Mutating a nanobody against a Caldisericum exile MIP18 family-like domain

The starting design was a nanobody modeled against the MIP18 family-like domain-containing protein of Caldisericum exile, with its CDR3 lying along one of the target's strands. Structures and changes in binding were all computed, with nothing measured in the lab.

Target: MNELERKIIEALKKVKDPETGNDIISENLVYGFTPKEQYIKVFVSFEGSTPTCNFCKAISWTIIDKISSEIISALKEIGFETVEVVEELNPKLIYKAG

Starting nanobody, numbered sequentially rather than by an antibody scheme: QVQLVESGGGVVQTGDSLMLSCTVSGHSGRISVMGWFRQTPRKQREFVAAIRSSSGYAIYGNSVKGRFTVSRDNAKNMVYLRMNSLKPEDTAVYFCAVAKLFYDDLDEEDNYDYWGQGTQVTVSS

This is the structural model for those sequences.
């Protein structure tokens, strides 16, 4: 793992799930990321992050929007100009771009 | 934590098929990438194949493309390697590996967090 990848992971760890207080890396919401110069794509799963079960709750769009916005802000703080947050199960689904 | 156990290795003849399995157990939540690497005594570890657990997107090393197929069963936490048209140069110890996050090309071994102990495949002339 190089220094840029470490910085990206540390930035993503600052983003918390507002329901649990846990960071999105620890909660396994982030599958991965692909940096390219000043652009980065972050792969998350809000659709398939939990096991199928009767007591599991769908994550609300309000929480998705807040987490996605915080991902963008955190990665811009470390120097990226363009950040996309996409769904791992369907990467054509862009949750937020900025 | 995460433990990987390979099985299915053995001695076969040129042209034969063989299927390797890897059971991923222990606990940490989900795995994002599952891969296979192989090692001979004289060479660095070589990338064989990898699959993204969620989408099923797979990539292959050039030396095995068209002959090998990687697949997974997420319900059983297993990854498989179907090896067809085996050649003596496929003789190696085969390792399965998994990653919780991907941040590099899937064929880079530094991307993988956990490794199995390996299973020997020997292909006779």
């Amino acid at each position: 793992m190089n220094e840029l990848e470490r910085k990206i992971i540390e930035a993503l760890k600052k983003v918390k799930d507002p329901e649990t207080g846990n960071d999105i890396i620890s909660e396994n919401l982030v599958y991965g990321f692909t940096p390219k110069e000043q652009y980065i794509k972050v792969f998350v799963s809000f659709e398939g992050s939990t096991p199928t079960c009767n007591f599991c709750k769908a994550i609300s769009w309000t929480i998705i929007d807040k987490i996605s916005s915080e991902i963008i802000s955190a990665l811009k703080e470390i120097g990226f100009e363009t950040v996309e947050v996409v769904e791992e199960l369907n990467p054509k689904l862009i949750y937020k771009a900025g | 934590q995460v433990q990987l156990v390979e099985s299915g290795g053995g001695v076969v003849q040129t042209g034969d098929s063989l299927m390797l399995s890897c059971t991923v157990s222990g606990h940490s939540g989900r795995i994002s990438v599952m891969g296979w690497f192989r090692q001979t005594p004289r060479k660095q570890r070589e990338f064989v194949a990898a699959i993204r657990s969620s989408s099923g997107y797979a990539i292959y090393g050039n030396s095995v493309k068209g002959r090998f197929t990687v697949s997974r069963d997420n319900a059983k936490n297993m990854v498989y390697l179907r090896m067809n048209s085996l050649k003596p140069e496929d003789t190696a110890v085969y390792f399965c590996a998994v990653a919780k996050l991907f941040y590099d090309d899937l064929d880079e071994e530094d991307n993988y967090d956990y490794w199995g102990q390996g299973t020997q495949v020997t292909v006779s002339s």

The nanobody's Phe102 made backbone hydrogen bonds with the target's Tyr31 and Phe33, flanked by Leu101 on the strand and Tyr103 reaching the helix at target Glu5. In CDR1, Arg30 and Ser32 met the target's Tyr31, while CDR2's Arg52 and Ser54 engaged its Glu88.

Trial 1. The mutation modeled was arginine 30 to proline in CDR1, and it appeared to impair binding. Arginine had hydrogen-bonded to the target's Tyr31 and the backbone of its Asn28 and Val30. Proline, which cannot donate hydrogen bonds, only rested against Asn28, probably explaining the loss.

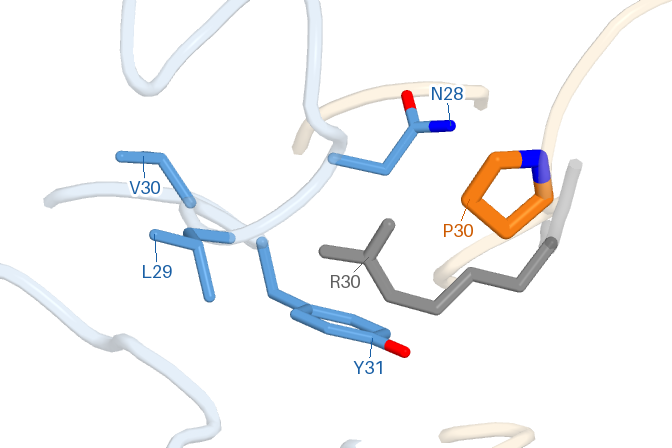
Arginine 30 to proline near target Asn28, Val30 and Tyr31, with the old side chain gray, the new one orange and target residues blue. The close-ups each come from a single predicted structure, whose polar contacts are dashed; the description keeps to bonds found in a majority of the models.

Trial 2. With serine 28 to histidine and aspartate 104 to tyrosine, predicted binding dropped sharply. The serine had only grazed the target's Asn28, and the aspartate sat near its like-charged Glu5. Removing that repulsion sounded helpful, but the model found no reliable pose, and neither mutation could be singled out.

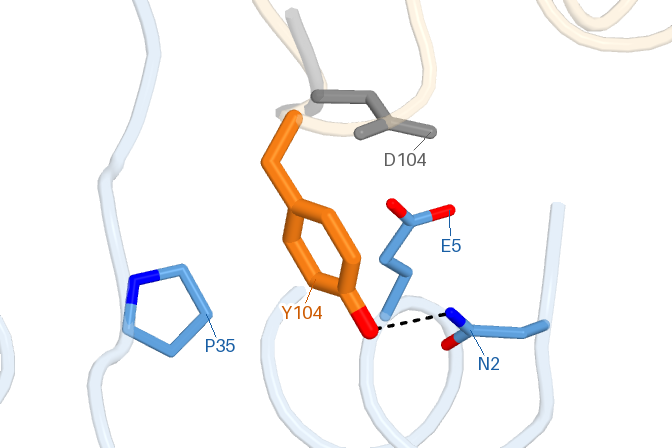
Aspartate 104 to tyrosine near target Asn2, Glu5 and Pro35.

Trial 3. On this prediction, serine 32 to asparagine made binding much weaker. Serine had sat against the target's Tyr31, and with asparagine no convincing complex emerged. There may have been too little room for the larger amide.

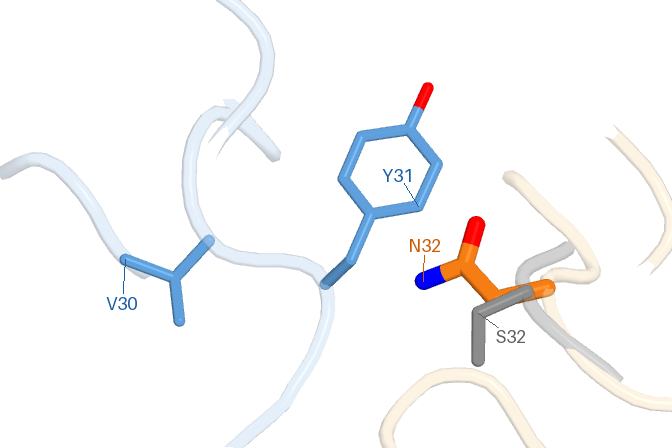
Serine 32 to asparagine beside target Val30 and Tyr31.

Trial 4. The model placed arginine 52 to lysine far above the starting design. Lysine kept the salt bridge to the target's Glu88 and also packed against it, while the nanobody's Asp105 gained a salt bridge to target Lys36. The slimmer cation perhaps allowed better seating. This became the working design.

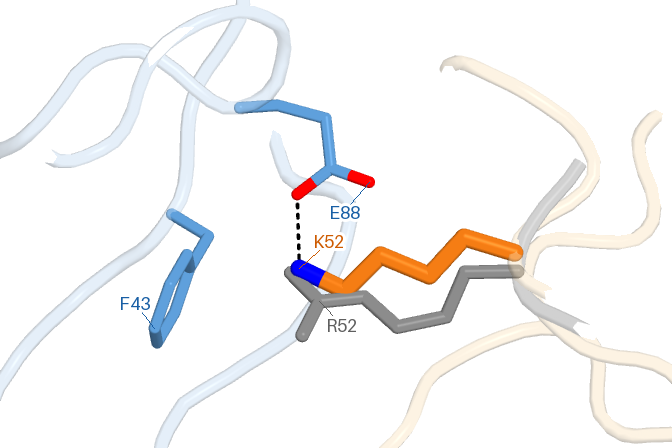
Arginine 52 to lysine near target Phe43 and Glu88.

Trial 5. Modeled together, leucine 101 to valine and phenylalanine 102 to isoleucine appeared to impair binding severely. The originals had covered the target's Val30, Tyr31, Gly32 and Phe43, and the variant had no dependable pose. Smaller, beta-branched side chains possibly covered this surface poorly.

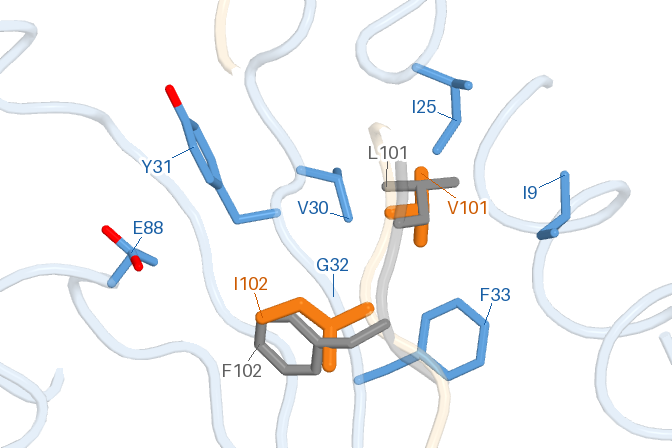
Leucine 101 to valine and phenylalanine 102 to isoleucine along target Val30 to Phe33.

Trial 6. Next came leucine 101 to phenylalanine and tyrosine 103 to tryptophan, and binding rose, per the model. Leucine had touched the target's Val30 and Tyr31, whereas phenylalanine reached Ile9, Ile25, Val30 and Phe33. Tryptophan kept target Glu5 and Phe33 and traded Met1 for Ile8 and Ile9. The larger rings plausibly filled the hydrophobic patch between helices and strand, outweighing the loss of the nanobody's Asp105 salt bridge. Both joined the working design.

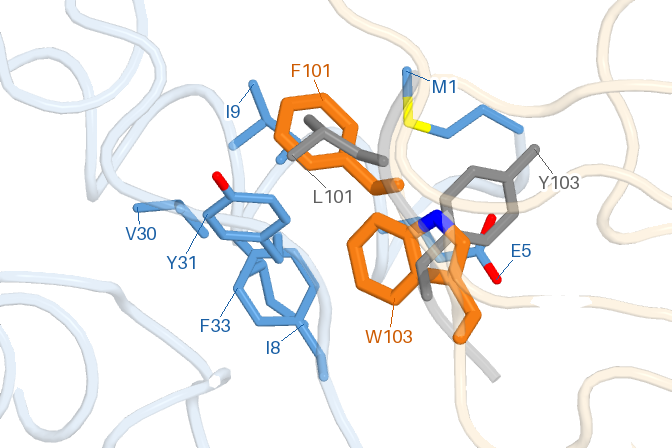
Leucine 101 to phenylalanine and tyrosine 103 to tryptophan near target Ile8, Ile9, Val30 and Phe33.

Trial 7. Serine 54 to isoleucine was predicted to make binding weaker. Isoleucine added packing against the target's Leu89 but gave up serine's hydrogen bond to Glu88, and the nanobody's Arg30 lost its bond to target Val30. The extra packing apparently did not repay those polar losses.

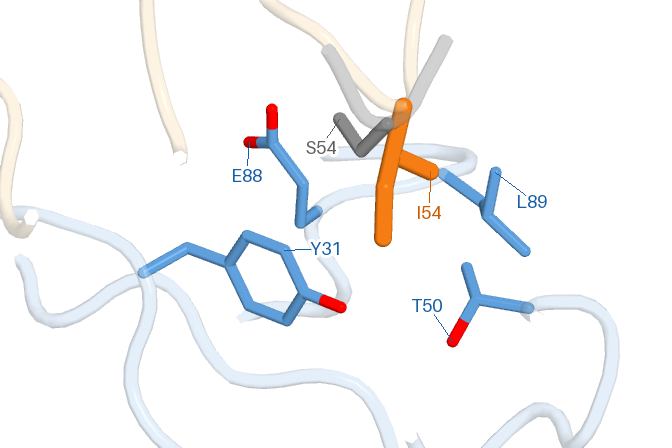
Serine 54 to isoleucine among target Tyr31, Glu88 and Leu89.

Trial 8. Combining serine 54 to isoleucine with phenylalanine 102 to tryptophan put predicted binding about level with the working design. Tryptophan kept phenylalanine's contacts, added the target's Thr34 and hydrogen-bonded to its Glu88, although the nanobody's Lys52 lost its salt bridge there. Compared with trial 7, tryptophan seemed to offset the isoleucine, perhaps by replacing serine's hydrogen bond. The pair was not adopted here.

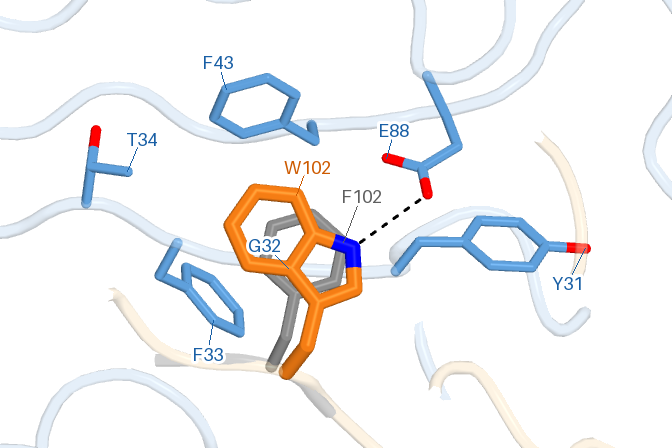
Phenylalanine 102 to tryptophan near target Gly32, Thr34, Phe43 and Glu88.

Trial 9. Modeled alone, phenylalanine 102 to isoleucine appeared to impair binding severely. The ring had lain against the target's Tyr31, Gly32, Phe43 and Glu88, and without it no reliable pose was found. Glycine has no side chain, so that stretch of strand may suit a flat ring. This mutation could by itself account for trial 5.

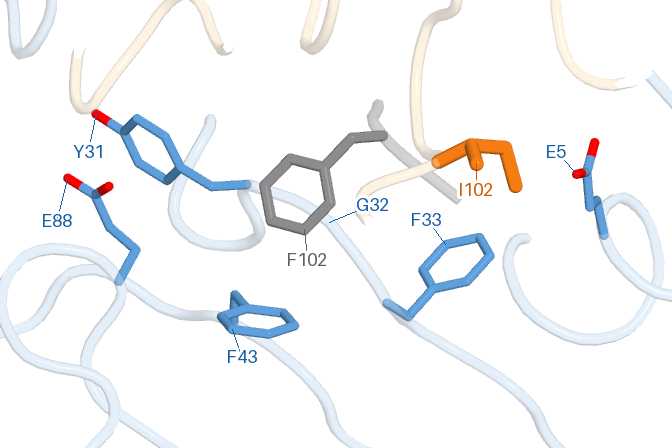
Phenylalanine 102 to isoleucine near target Tyr31, Gly32 and Phe43.

Trial 10. With serine 54 to isoleucine, phenylalanine 102 to tryptophan, glutamate 108 to aspartate and asparagine 111 to tyrosine, predicted binding rose. The first two made the same contacts as in trial 8, pointing to the added CDR3 pair. Yet position 108 had no lasting target contact and 111 only brushed the target's Glu5, before and after, so the contacts did not explain the gain. All four entered the working design.

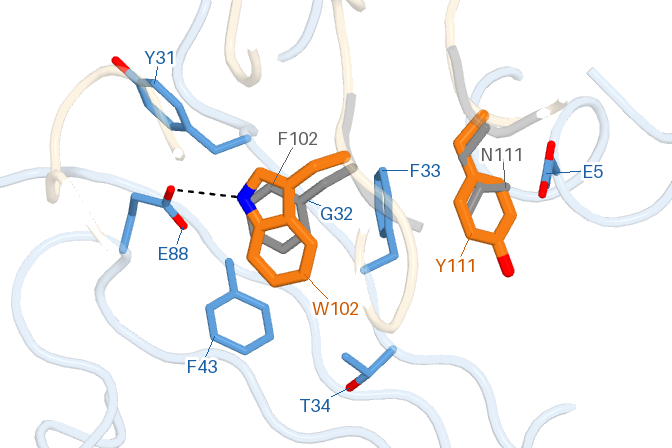
Phenylalanine 102 to tryptophan and asparagine 111 to tyrosine, with target Glu5, Tyr31 to Thr34 and Glu88.

Trial 11. On this prediction, arginine 30 to serine with tryptophan 103 to tyrosine made binding much weaker. Serine lost all of arginine's hydrogen bonds, and tyrosine no longer reached the target's Ile8, Ile9 or Pro35. The nanobody's Asp104 also lost a backbone bond to target Phe33. Either shortened side chain could have contributed.

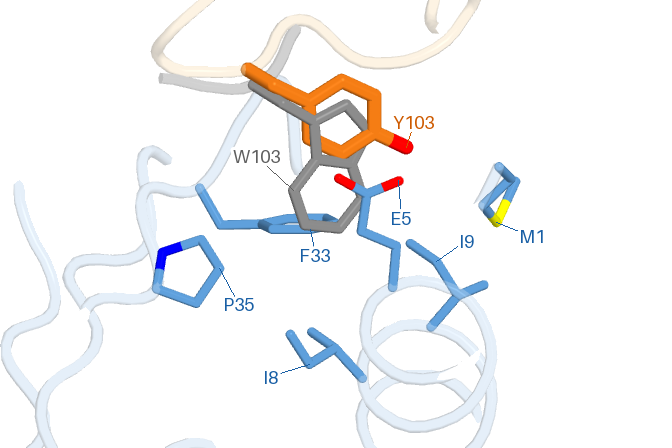
Tryptophan 103 to tyrosine near target Glu5, Ile8, Ile9, Phe33 and Pro35.

Trial 12. The model placed isoleucine 54 to valine with tryptophan 103 to proline far below the working design. No trustworthy pose remained. Valine trimmed the side chain facing the target's Leu89, while proline removed the ring against its Ile8 and Ile9 and may have distorted CDR3. Their effects were not separated.

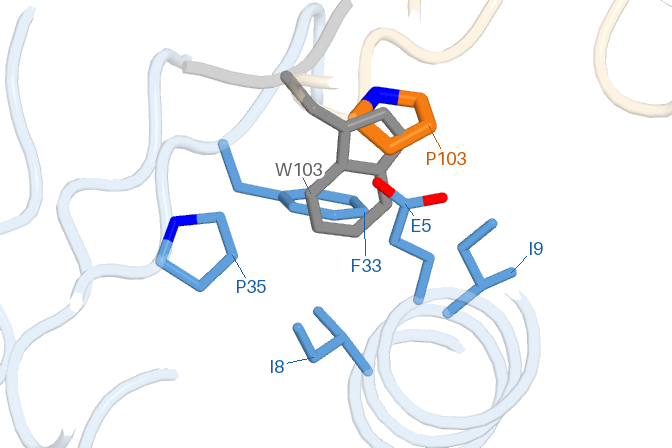
Tryptophan 103 to proline near target Ile8, Ile9 and Phe33.

Trial 13. Lysine 52 to arginine, phenylalanine 101 to isoleucine, tryptophan 102 to proline and tryptophan 103 to leucine together appeared to impair modeled binding severely. The variant could not be placed with confidence. Lysine had by then only skimmed the target's Glu88, so losing three rings seemed the likelier cause. Proline also lacks the backbone NH used in strand pairing.

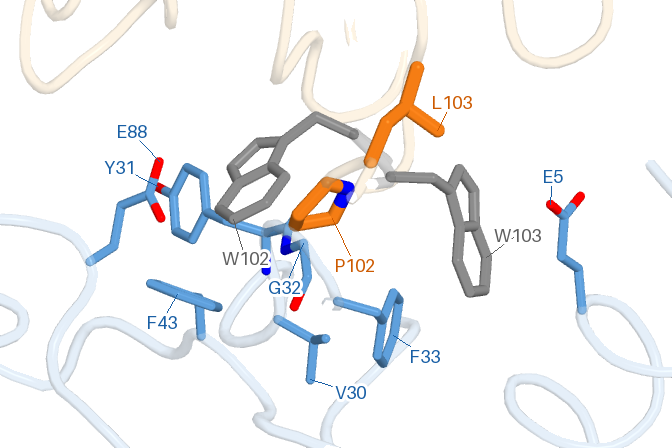
Tryptophan 102 to proline and tryptophan 103 to leucine, overlaid on the earlier design's pose near target Glu5 and Val30 to Phe33.

Trial 14. With phenylalanine 101 to leucine and tryptophan 103 to phenylalanine, binding dropped steeply, per the model. Position 101 lost the target's Ile25 and Phe33, and 103 lost its Ile8 and Pro35. The nanobody's Trp102 also lost its backbone bond to target Phe33, suggesting that thinner packing loosened the strand pairing.

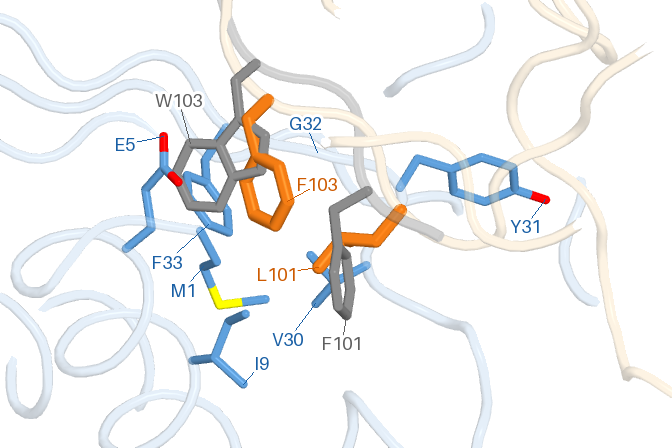
Phenylalanine 101 to leucine and tryptophan 103 to phenylalanine near target Glu5, Ile9, Val30 and Phe33.

Trial 15. Phenylalanine 101 to leucine alone was predicted to make binding weaker. Leucine touched the target's Val30, Tyr31 and Phe33 but no longer reached Ile9 or Ile25, the likely cost. The drop was smaller than in trial 14, implying that tryptophan 103 mattered too.

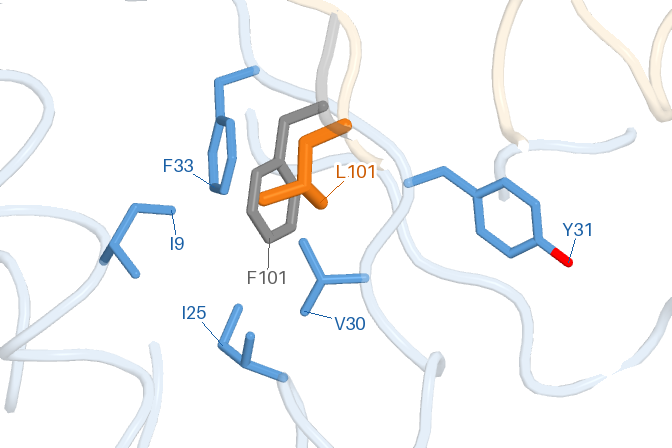
Phenylalanine 101 to leucine near target Ile9, Ile25, Val30 and Phe33.

Trial 16. The model placed isoleucine 54 to proline with tryptophan 102 to lysine far below the working design. No credible pose emerged. Lysine might have paired with the target's Glu88 but offered no ring to cover its Gly32 and Phe43, and proline may have reshaped CDR2. Neither mutation was tested alone.

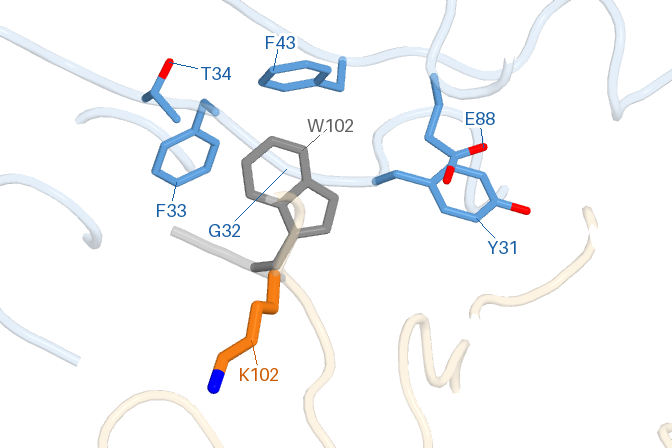
Tryptophan 102 to lysine near target Gly32, Phe43 and Glu88.

The best design overall came from trial 10, with a confidently modeled interface and far better predicted binding than the start. Its new residues were Lys52, Ile54, Phe101, Trp102, Trp103, Asp108 and Tyr111.

Final nanobody: QVQLVESGGGVVQTGDSLMLSCTVSGHSGRISVMGWFRQTPRKQREFVAAIKSISGYAIYGNSVKGRFTVSRDNAKNMVYLRMNSLKPEDTAVYFCAVAKFWWDDLDDEDYYDYWGQGTQVTVSS

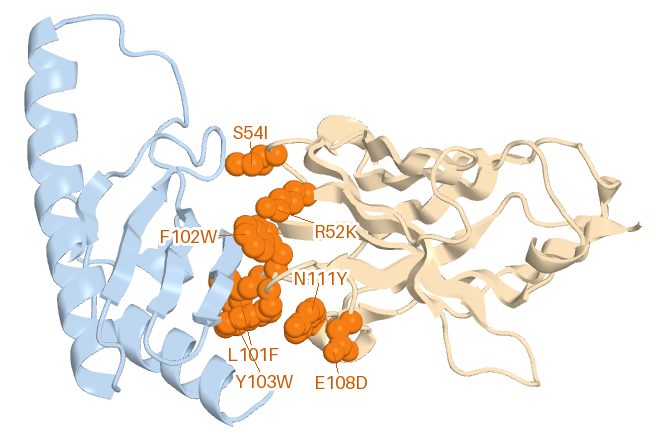
The final complex, with the target pale blue, the nanobody pale orange and side chains differing from the start as orange spheres.

Overall, the predictions favored a CDR3 that paired backbone to backbone with the target's Tyr31 and Phe33 and carried three aromatics. Phe101 reached target Ile9 and Ile25, Trp102 covered target Gly32 and Phe43 while bonding to Glu88, and Trp103 packed against target Ile8, Ile9 and Pro35. Around that core, they favored a long hydrogen-bond donor at nanobody position 30, a small serine at 32 and, at least in the starting context, lysine over arginine at 52. Isoleucine at 54 was tolerated alongside Trp102. They argued against shrinking the three rings, enlarging position 32 or leaving the target's Glu88 without a polar partner, and every variant that introduced proline at the interface was predicted to bind worse.